User: The target is an acetyltransferase (GNAT) family protein from Eubacteriales.

Target sequence: MYLKELWLCNDNDIYALFQSFPANENGFMNEAKDMPRDIFKQWVQKSEQAAMGIGLPAWKVPQTTYVLFNNDNKAVGVFKLRHYLNENLRNGSGHIGFGIGAAFRRQGYATAGLKLCLEKAKERGIDLAYLSCYKYNTGSLKAMLNCGAYIDHEDEQEYYTRIPLK

Starting binder: VEEVIRRTEAFIREMERILESSKLTPEQRRRLRRRIRRKNREFERFLRRILREIEELDEEAREAYRDLVERMFEIRSQMLDLQETFFEKN

Computed backbone of the complex, before any changes:
């Protein structure tokens, strides 16, 4: 299985995956929900600009969106990697957010995809990956723990986790 | 339609100013988070209604609304970004 940068994907191969998430599922944001095919195609192509830091509002940082493909070359998940932290990300969602398509859950894809995404983070010089999840999202937390996460702190709703990459 | 769009854009600009300039108490942050969540839900319902109405039109009429649809998805992306930034995660 492998990660592929969103702008390098064939939009026909990934459209169904992006329509399978709601716009917001457990804090994972899916901008592409309900997009017509032509708008989706443009959105996929424009994702490279976000990775280059082009056209971003002041509160955002450059990020790369990856699609996880399984061994049958089916798109099964989405992983977002922010290249560095601003204050909001440091105190919030951190470097990495991810979602697995509902039909593909509980098959180890979250753990496998997170391991691959952490390799991308390491390549960018990230020594300590920041993540978070809602406390009720036990699948996300388990994937983080399986990848070597520790819980740095929590509030009423969320765990804030860290994964050392050295 | 244009009125909803203008009010949503104004809300986004207000939140941007707050993100850039303010230290917020925990209560203020919680209140803003609820406002952003509510505004997001309202815009999602509006977007789906407009898309359903446009879908019922013939192809020529649908094409006349293409620029509107693009603008609405740009706004939706900004609203989702705000929700993510203001403490809504995973």
């Amino acid at each position: 299985m492998y990660l592929k940068e969103l702008w390098l994907c064939n939009d026909n191969d990934i459209y169904a995956l992006f329509q399978s998430f709601p716009a917001n599922e457990n804090g994972f944001m899916n901008e592409a929900k309900d997009m017509p095919r032509d708008i989706f195609k443009q959105w996929v192509q424009k994702s490279e600009q976000a990775a280059m830091g082009i056209g971003l509002p002041a509160w955002k940082v450059p990020q790369t969106t990856y699609v996880l493909f399984n061994n049958d070359n089916k798109a099964v998940g989405v992983f977002k990697l922010r290249h560095y932290l601003n204050e909001n990300l440091r105190n919030g969602s951190g470097h990495i957010g991810f979602g697995i398509g509902a039909a593909f859950r509980r098959q180890g894809y979250a753990t496998a995809g997170l391991k691959l995404c952490l390799e991308k983070a390491k390549e960018r010089g990230i020594d300590l990956a920041y993540l978070s999840c809602y406390k009720y999202n036990t699948g996300s937390l388990k994937a983080m723990l399986n990848c070597g996460a520790y819980i740095d702190h929590e509030d009423e709703q969320e765990y804030y986790t860290r994964i050392p990459l050295k | 339609v244009e009125e909803v769009i203008r009010r949503t854009e104004a809300f986004i600009r207000e939140m941007e100013r707050i993100l850039e300039s303010s230290k917020l108490t925990p209560e203020q942050r919680r209140r803003l988070r609820r406002r952003i969540r509510r505004k997001n839900r309202e815009f999602e319902r509006f977007l789906r209604r407009i898309l359903r109405e446009i879908e019922e039109l013939d192809e020529e009429a649908r094409e006349a609304y293409r620029d509107l649809v693009e603008r609405m998805f740009e706004i939706r992306s900004q609203m989702l970004d705000l929700q993510e930034t203001f403490f809504e995660k995973n």

All structures and outcomes here come from computer prediction, not from experiment.

What does K89N do?

Expert: K89N is predicted to be neutral, so the baseline stays. The binder's lysine forms a salt bridge with target E158 and a backbone hydrogen bond to target Y134. Asparagine only rests against E158, but a new backbone bond from binder E84 to target S93 may compensate.

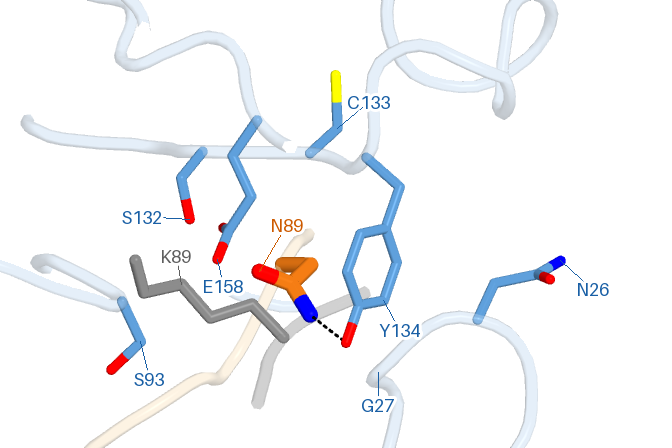
K89N near target Y134 and E158, with the old side chain gray, the new one orange and target residues blue. Here and below, any dashes link polar atoms that lie close in one sampled model; the text follows the consensus of the predictions, so the two can differ.

User: What about N90Q?

Expert: N90Q scores level with the baseline and is not kept. The binder's final residue only grazes target G27 and Y134 as asparagine, and target N26 as glutamine, so little is at stake in this pose.

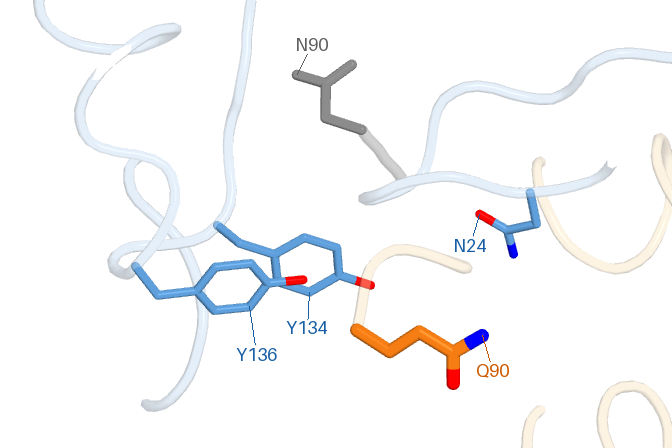
N90Q near target N24, Y134 and Y136, with the old binder laid onto the new pose.

User: And R48K/L51I/E70I/Q83R?

Expert: This variant is disfavored by the calculation, and the baseline stands. Binder R48 loses its salt bridge with target D34 on becoming lysine, and position 51 loses a faint contact with the same residue. Binder positions 70 and 83 still lie against target I39 and M29, respectively. The lost charge pair may matter, but no edit is isolated.

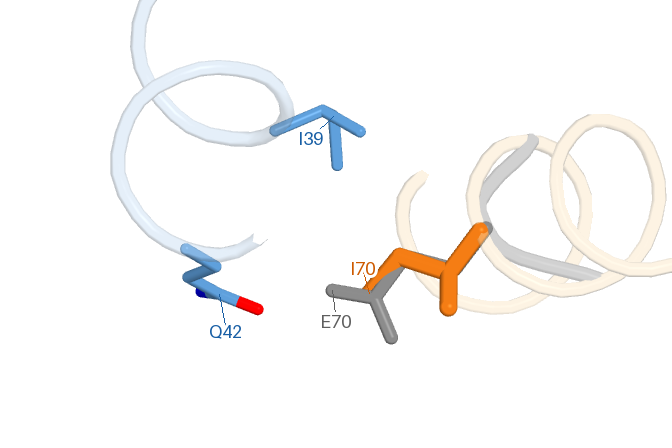
E70I beside target I39 and Q42.

User: How does L80S/D81N/Q83R/F87I fare?

Expert: It is predicted to be beneficial and becomes the baseline. On the binder's third helix, D81N gives up a salt bridge with target K60 but removes a negative charge near target E31, and the asparagine lies against target W59 and K60. Serine at binder position 80 keeps only E31 of the leucine's partners, target A23, M29 and E31. Binder R83 stays on M29, and I87 joins it, where phenylalanine merely brushed target E158.

Binder R29 also reaches target N91, and binder R33 pairs with E158. Less repulsion and a better fit around M29 are plausible reasons, though the edits share the credit.

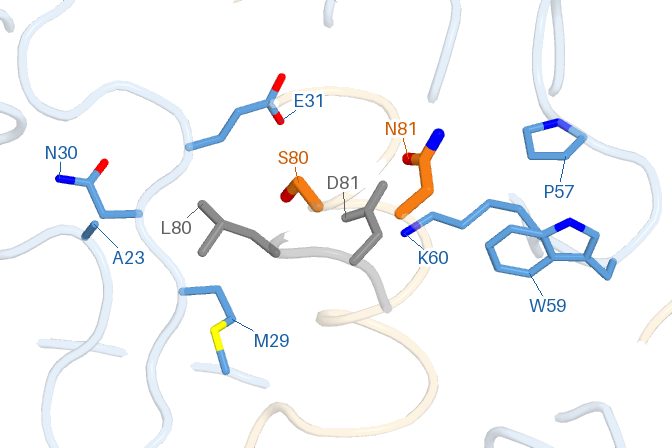
D81N and L80S among target A23, M29, E31, W59 and K60.

User: What happens with R29Y/R37N/F73Q/S80K?

Expert: The variant scores far below the baseline and is dropped. Its placement is too uncertain to read new contacts from. In the baseline, binder F73 covers target D34, M35, P36 and I39, a largely nonpolar patch that glutamine would probably suit less well. Binder R29 touches target N91, S80 touches target E31, and R37 skims target Y134. Any of these edits could contribute.

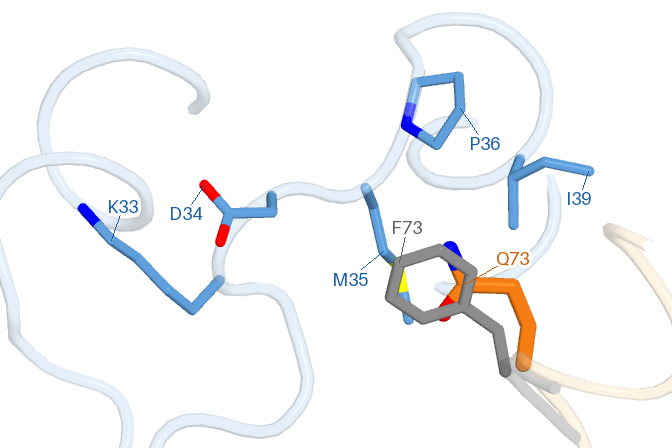
F73Q with target K33, D34, M35, P36 and I39.

User: What about E16D/L19K/R29Y/N90F?

Expert: The calculation strongly disfavors it, so the baseline holds. In this baseline, unlike the starting design, binder N90 is well embedded, hydrogen bonding to the backbone of target I96, F98 and S132 and touching target G97 and M144. Phenylalanine lacks the amide for those bonds and finds no lasting partner.

Binder Y29 also loses target N91. At target W59, binder D16 adds a hydrogen bond, while K19 makes only a glancing contact where leucine sat against the ring. The individual effects cannot be separated here.

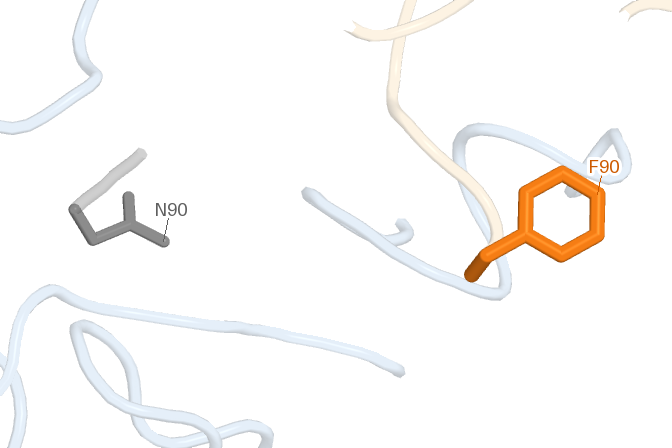
N90F, with the old binder laid onto the new pose and no target residue close enough to be drawn.

User: And R29F alone?

Expert: R29F is predicted to be strongly deleterious and is not kept. The arginine on the binder's second helix lies against target N91, whereas phenylalanine makes no consistent contact. The salt bridge from binder R33 to target E158 goes too. This polar site seems to prefer a flexible, charged side chain to a ring, which also fits both variants containing R29Y.

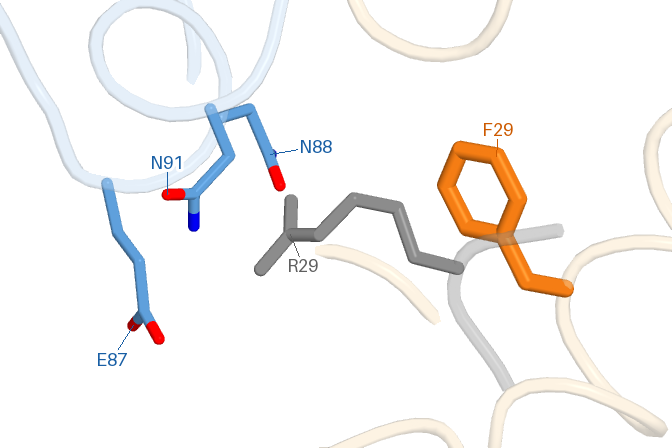
R29F near target E87, N88 and N91.

User: What does I87G do?

Expert: I87G scores below the baseline, which stays. The binder's isoleucine makes a hydrophobic contact with target M29, while glycine leaves M29 and just skirts target E158. Binder R29 and R33 lose their partners as well. Glycine may also loosen the end of the third helix.

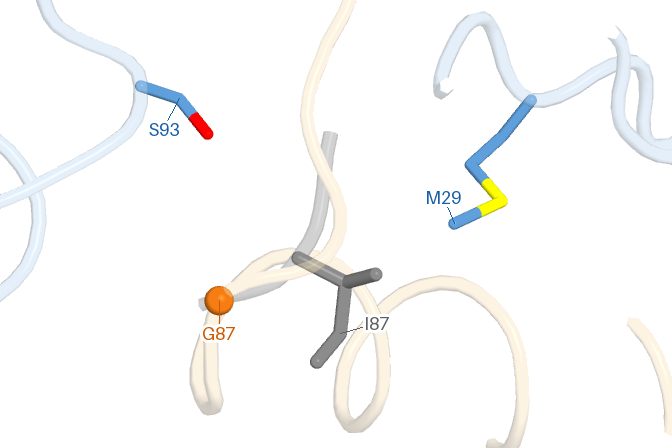
I87G beside target M29 and S93.

User: How about V69T/R76K/F86W/E88S?

Expert: This variant is heavily disfavored and is set aside. Binder E88 forms salt bridges with target K80 and R82, hydrogen bonds to the backbone of target M29 and nestles against target F28. Short, uncharged serine keeps none of that.

The other changes look milder. Binder K76 keeps the hydrogen bond to the backbone of target K33 but loses that to target E31, W86 stays on target N88, and T69 sits closer to target P36 and I39. E88S is the likeliest cause, though it is not tested alone.

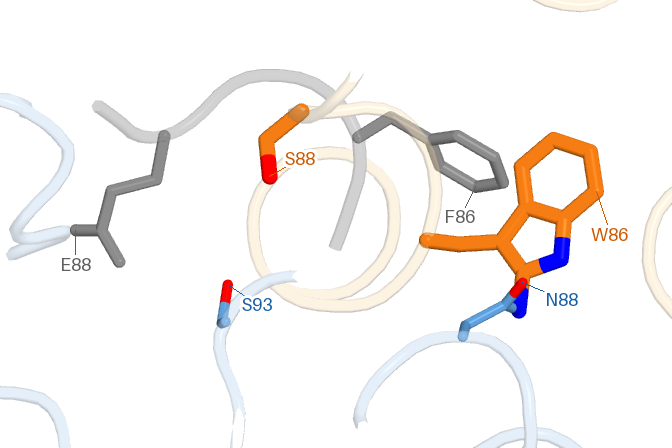
E88S and F86W near target N88 and S93, with the old binder laid onto the new pose.

User: What is the outcome for E84Y?

Expert: E84Y scores far below the baseline and is discarded. Binder E84 bridges target K60 and K80 and hydrogen bonds to target Q63. Tyrosine leans on target K60, R82 and L89 and hydrogen bonds to R82, but cannot form salt bridges. Negative charge appears to be worth more here than added bulk, even with the acidic target E31 nearby.

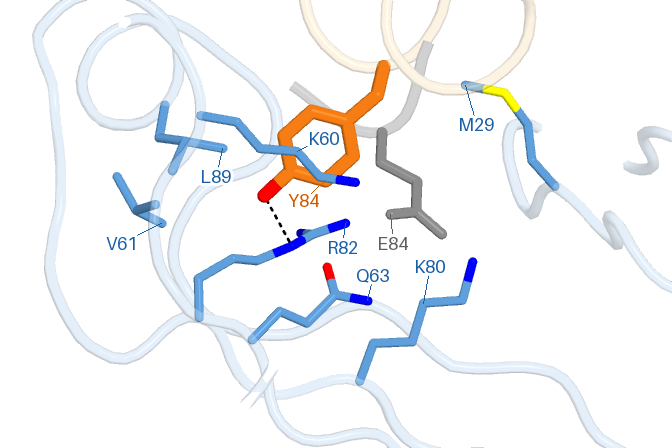
E84Y among target K60, Q63, K80, R82 and L89.

User: And R66V?

Expert: R66V is predicted to be strongly deleterious, leaving the baseline unchanged. Binder R66, early in the third helix, forms a salt bridge with target D38, which valine has neither the reach nor the charge to make. Binder R29 and E84 also lose contacts, suggesting a wider shift in the pose.

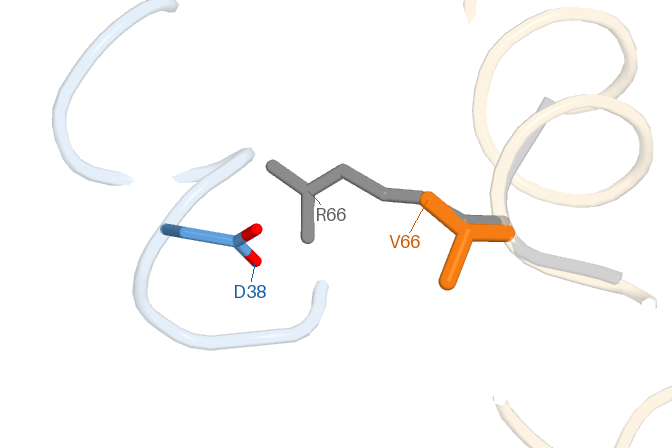
R66V opposite target D38.

User: What about E16V?

Expert: The calculation disfavors E16V, and it is not carried forward. On the binder's first helix, valine touches target W59 just as glutamate does. However, binder L19 slips off that ring, and binder R29 and R33 lose their contacts. Making position 16 hydrophobic seems to bring no benefit.

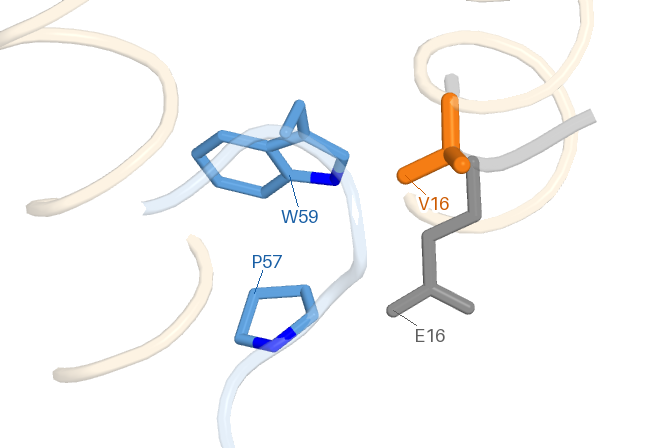
E16V beside target P57 and W59.

User: How does L24T fare?

Expert: L24T scores below the baseline, so the leucine stays. This binder loop residue only brushes target E87 and N88, and threonine loses even that. Such faint contacts do not explain the result well, though binder R29 loses target N91 and binder E84 loses its bond to target Q63.

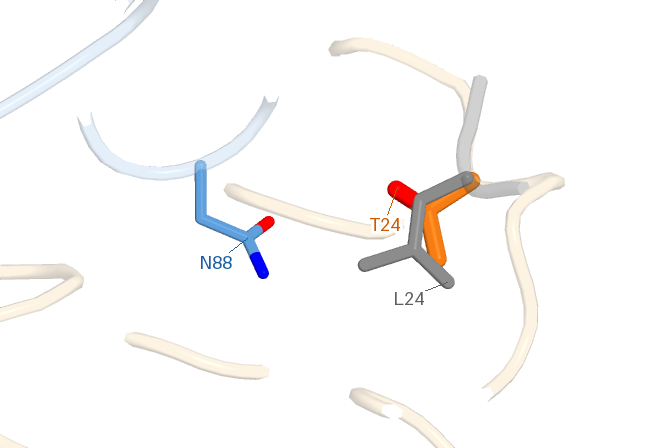
L24T near target N88.

User: What happens with R33H/R66L/N81S/E88D?

Expert: It is strongly disfavored, and the baseline remains. The binder's salt bridges from R33 to target E158 and from R66 to target D38 both vanish. Binder D88 keeps its charge and still touches target M29, but no longer pairs with target K80 and R82, presumably because it is too short. Binder S81 hydrogen bonds to target W59 but leaves target K60. The loss at position 66 echoes R66V, although blame cannot be assigned to one edit.

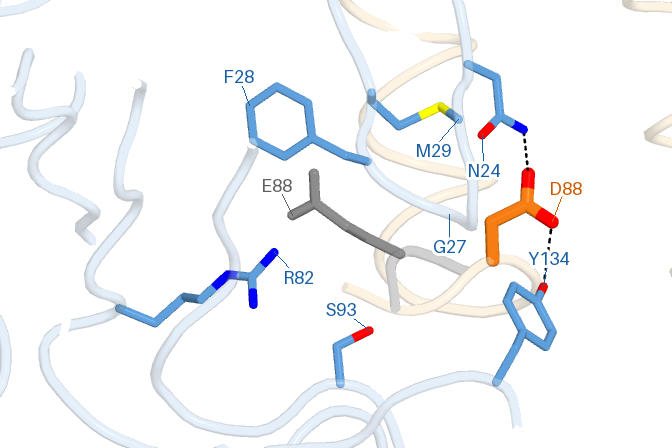
E88D among target F28, M29, R82 and S93.

User: And E16D alone?

Expert: E16D is predicted to be beneficial and becomes the baseline. Where the binder's glutamate simply rests against target W59, the shorter aspartate hydrogen bonds to it. Binder N81 gains a hydrogen bond to target K60, T85 settles against W59, and N90 adds a backbone bond to target Y134.

A well-placed hydrogen bond acceptor seems to be what helps, and valine offers none. The poor result of E16D/L19K/R29Y/N90F therefore probably comes from its other edits.

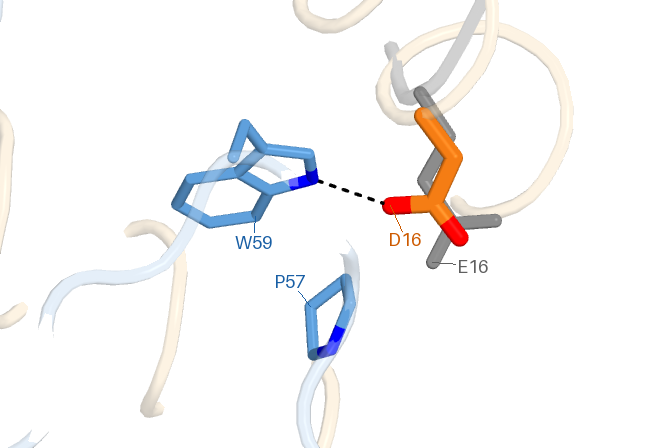
E16D beside target P57 and W59.

User: Which design is best overall?

Expert: The best carries E16D/L80S/D81N/Q83R/F87I. It scores above the starting design, and its interface is predicted with confidence.

Final binder: VEEVIRRTEAFIREMDRILESSKLTPEQRRRLRRRIRRKNREFERFLRRILREIEELDEEAREAYRDLVERMFEIRSQMSNLRETFIEKN

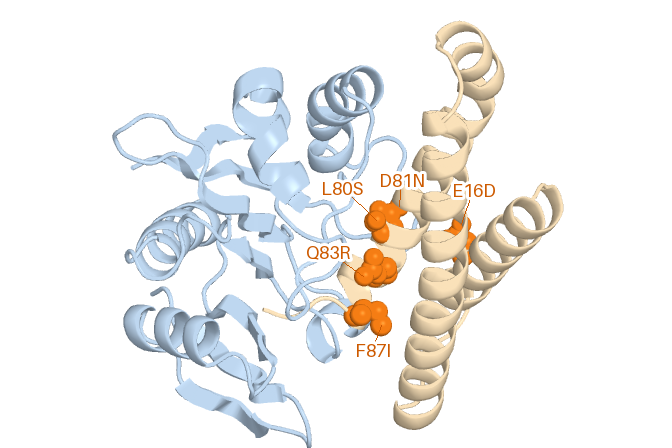
The whole final complex, with the target pale blue, the binder pale orange and side chains that differ from the start as orange spheres.

User: What does this target want from a binder?

Expert: The predictions favor an interface carried by the binder's third helix and tail. Binder positions 84 and 88 suit glutamate, facing the target's basic K60, K80 and R82. Binder N90 offers a small amide to the target backbone, and K89 pairs with target E158. Nonpolar contact comes from binder I87 on target M29, F73 on the patch around target P36, and L19 and L82 on target W59. The evidence for E88, N90, F73 and L19 rests on contacts and combined edits.

Around target W59 and K60, the calculation favors aspartate at binder position 16 and, as part of a group of edits, neutral asparagine at 81. It also favors arginine at binder position 29, by target N88 and N91, and at 66, although the salt bridge to target D38 is not evident in the final model.

The predictions argue against aromatic rings at binder positions 29 and 84, valine at 16 or 66, glycine at 87 and threonine at 24. Less certainly, they also disfavor shortening E88 or putting a ring at position 90.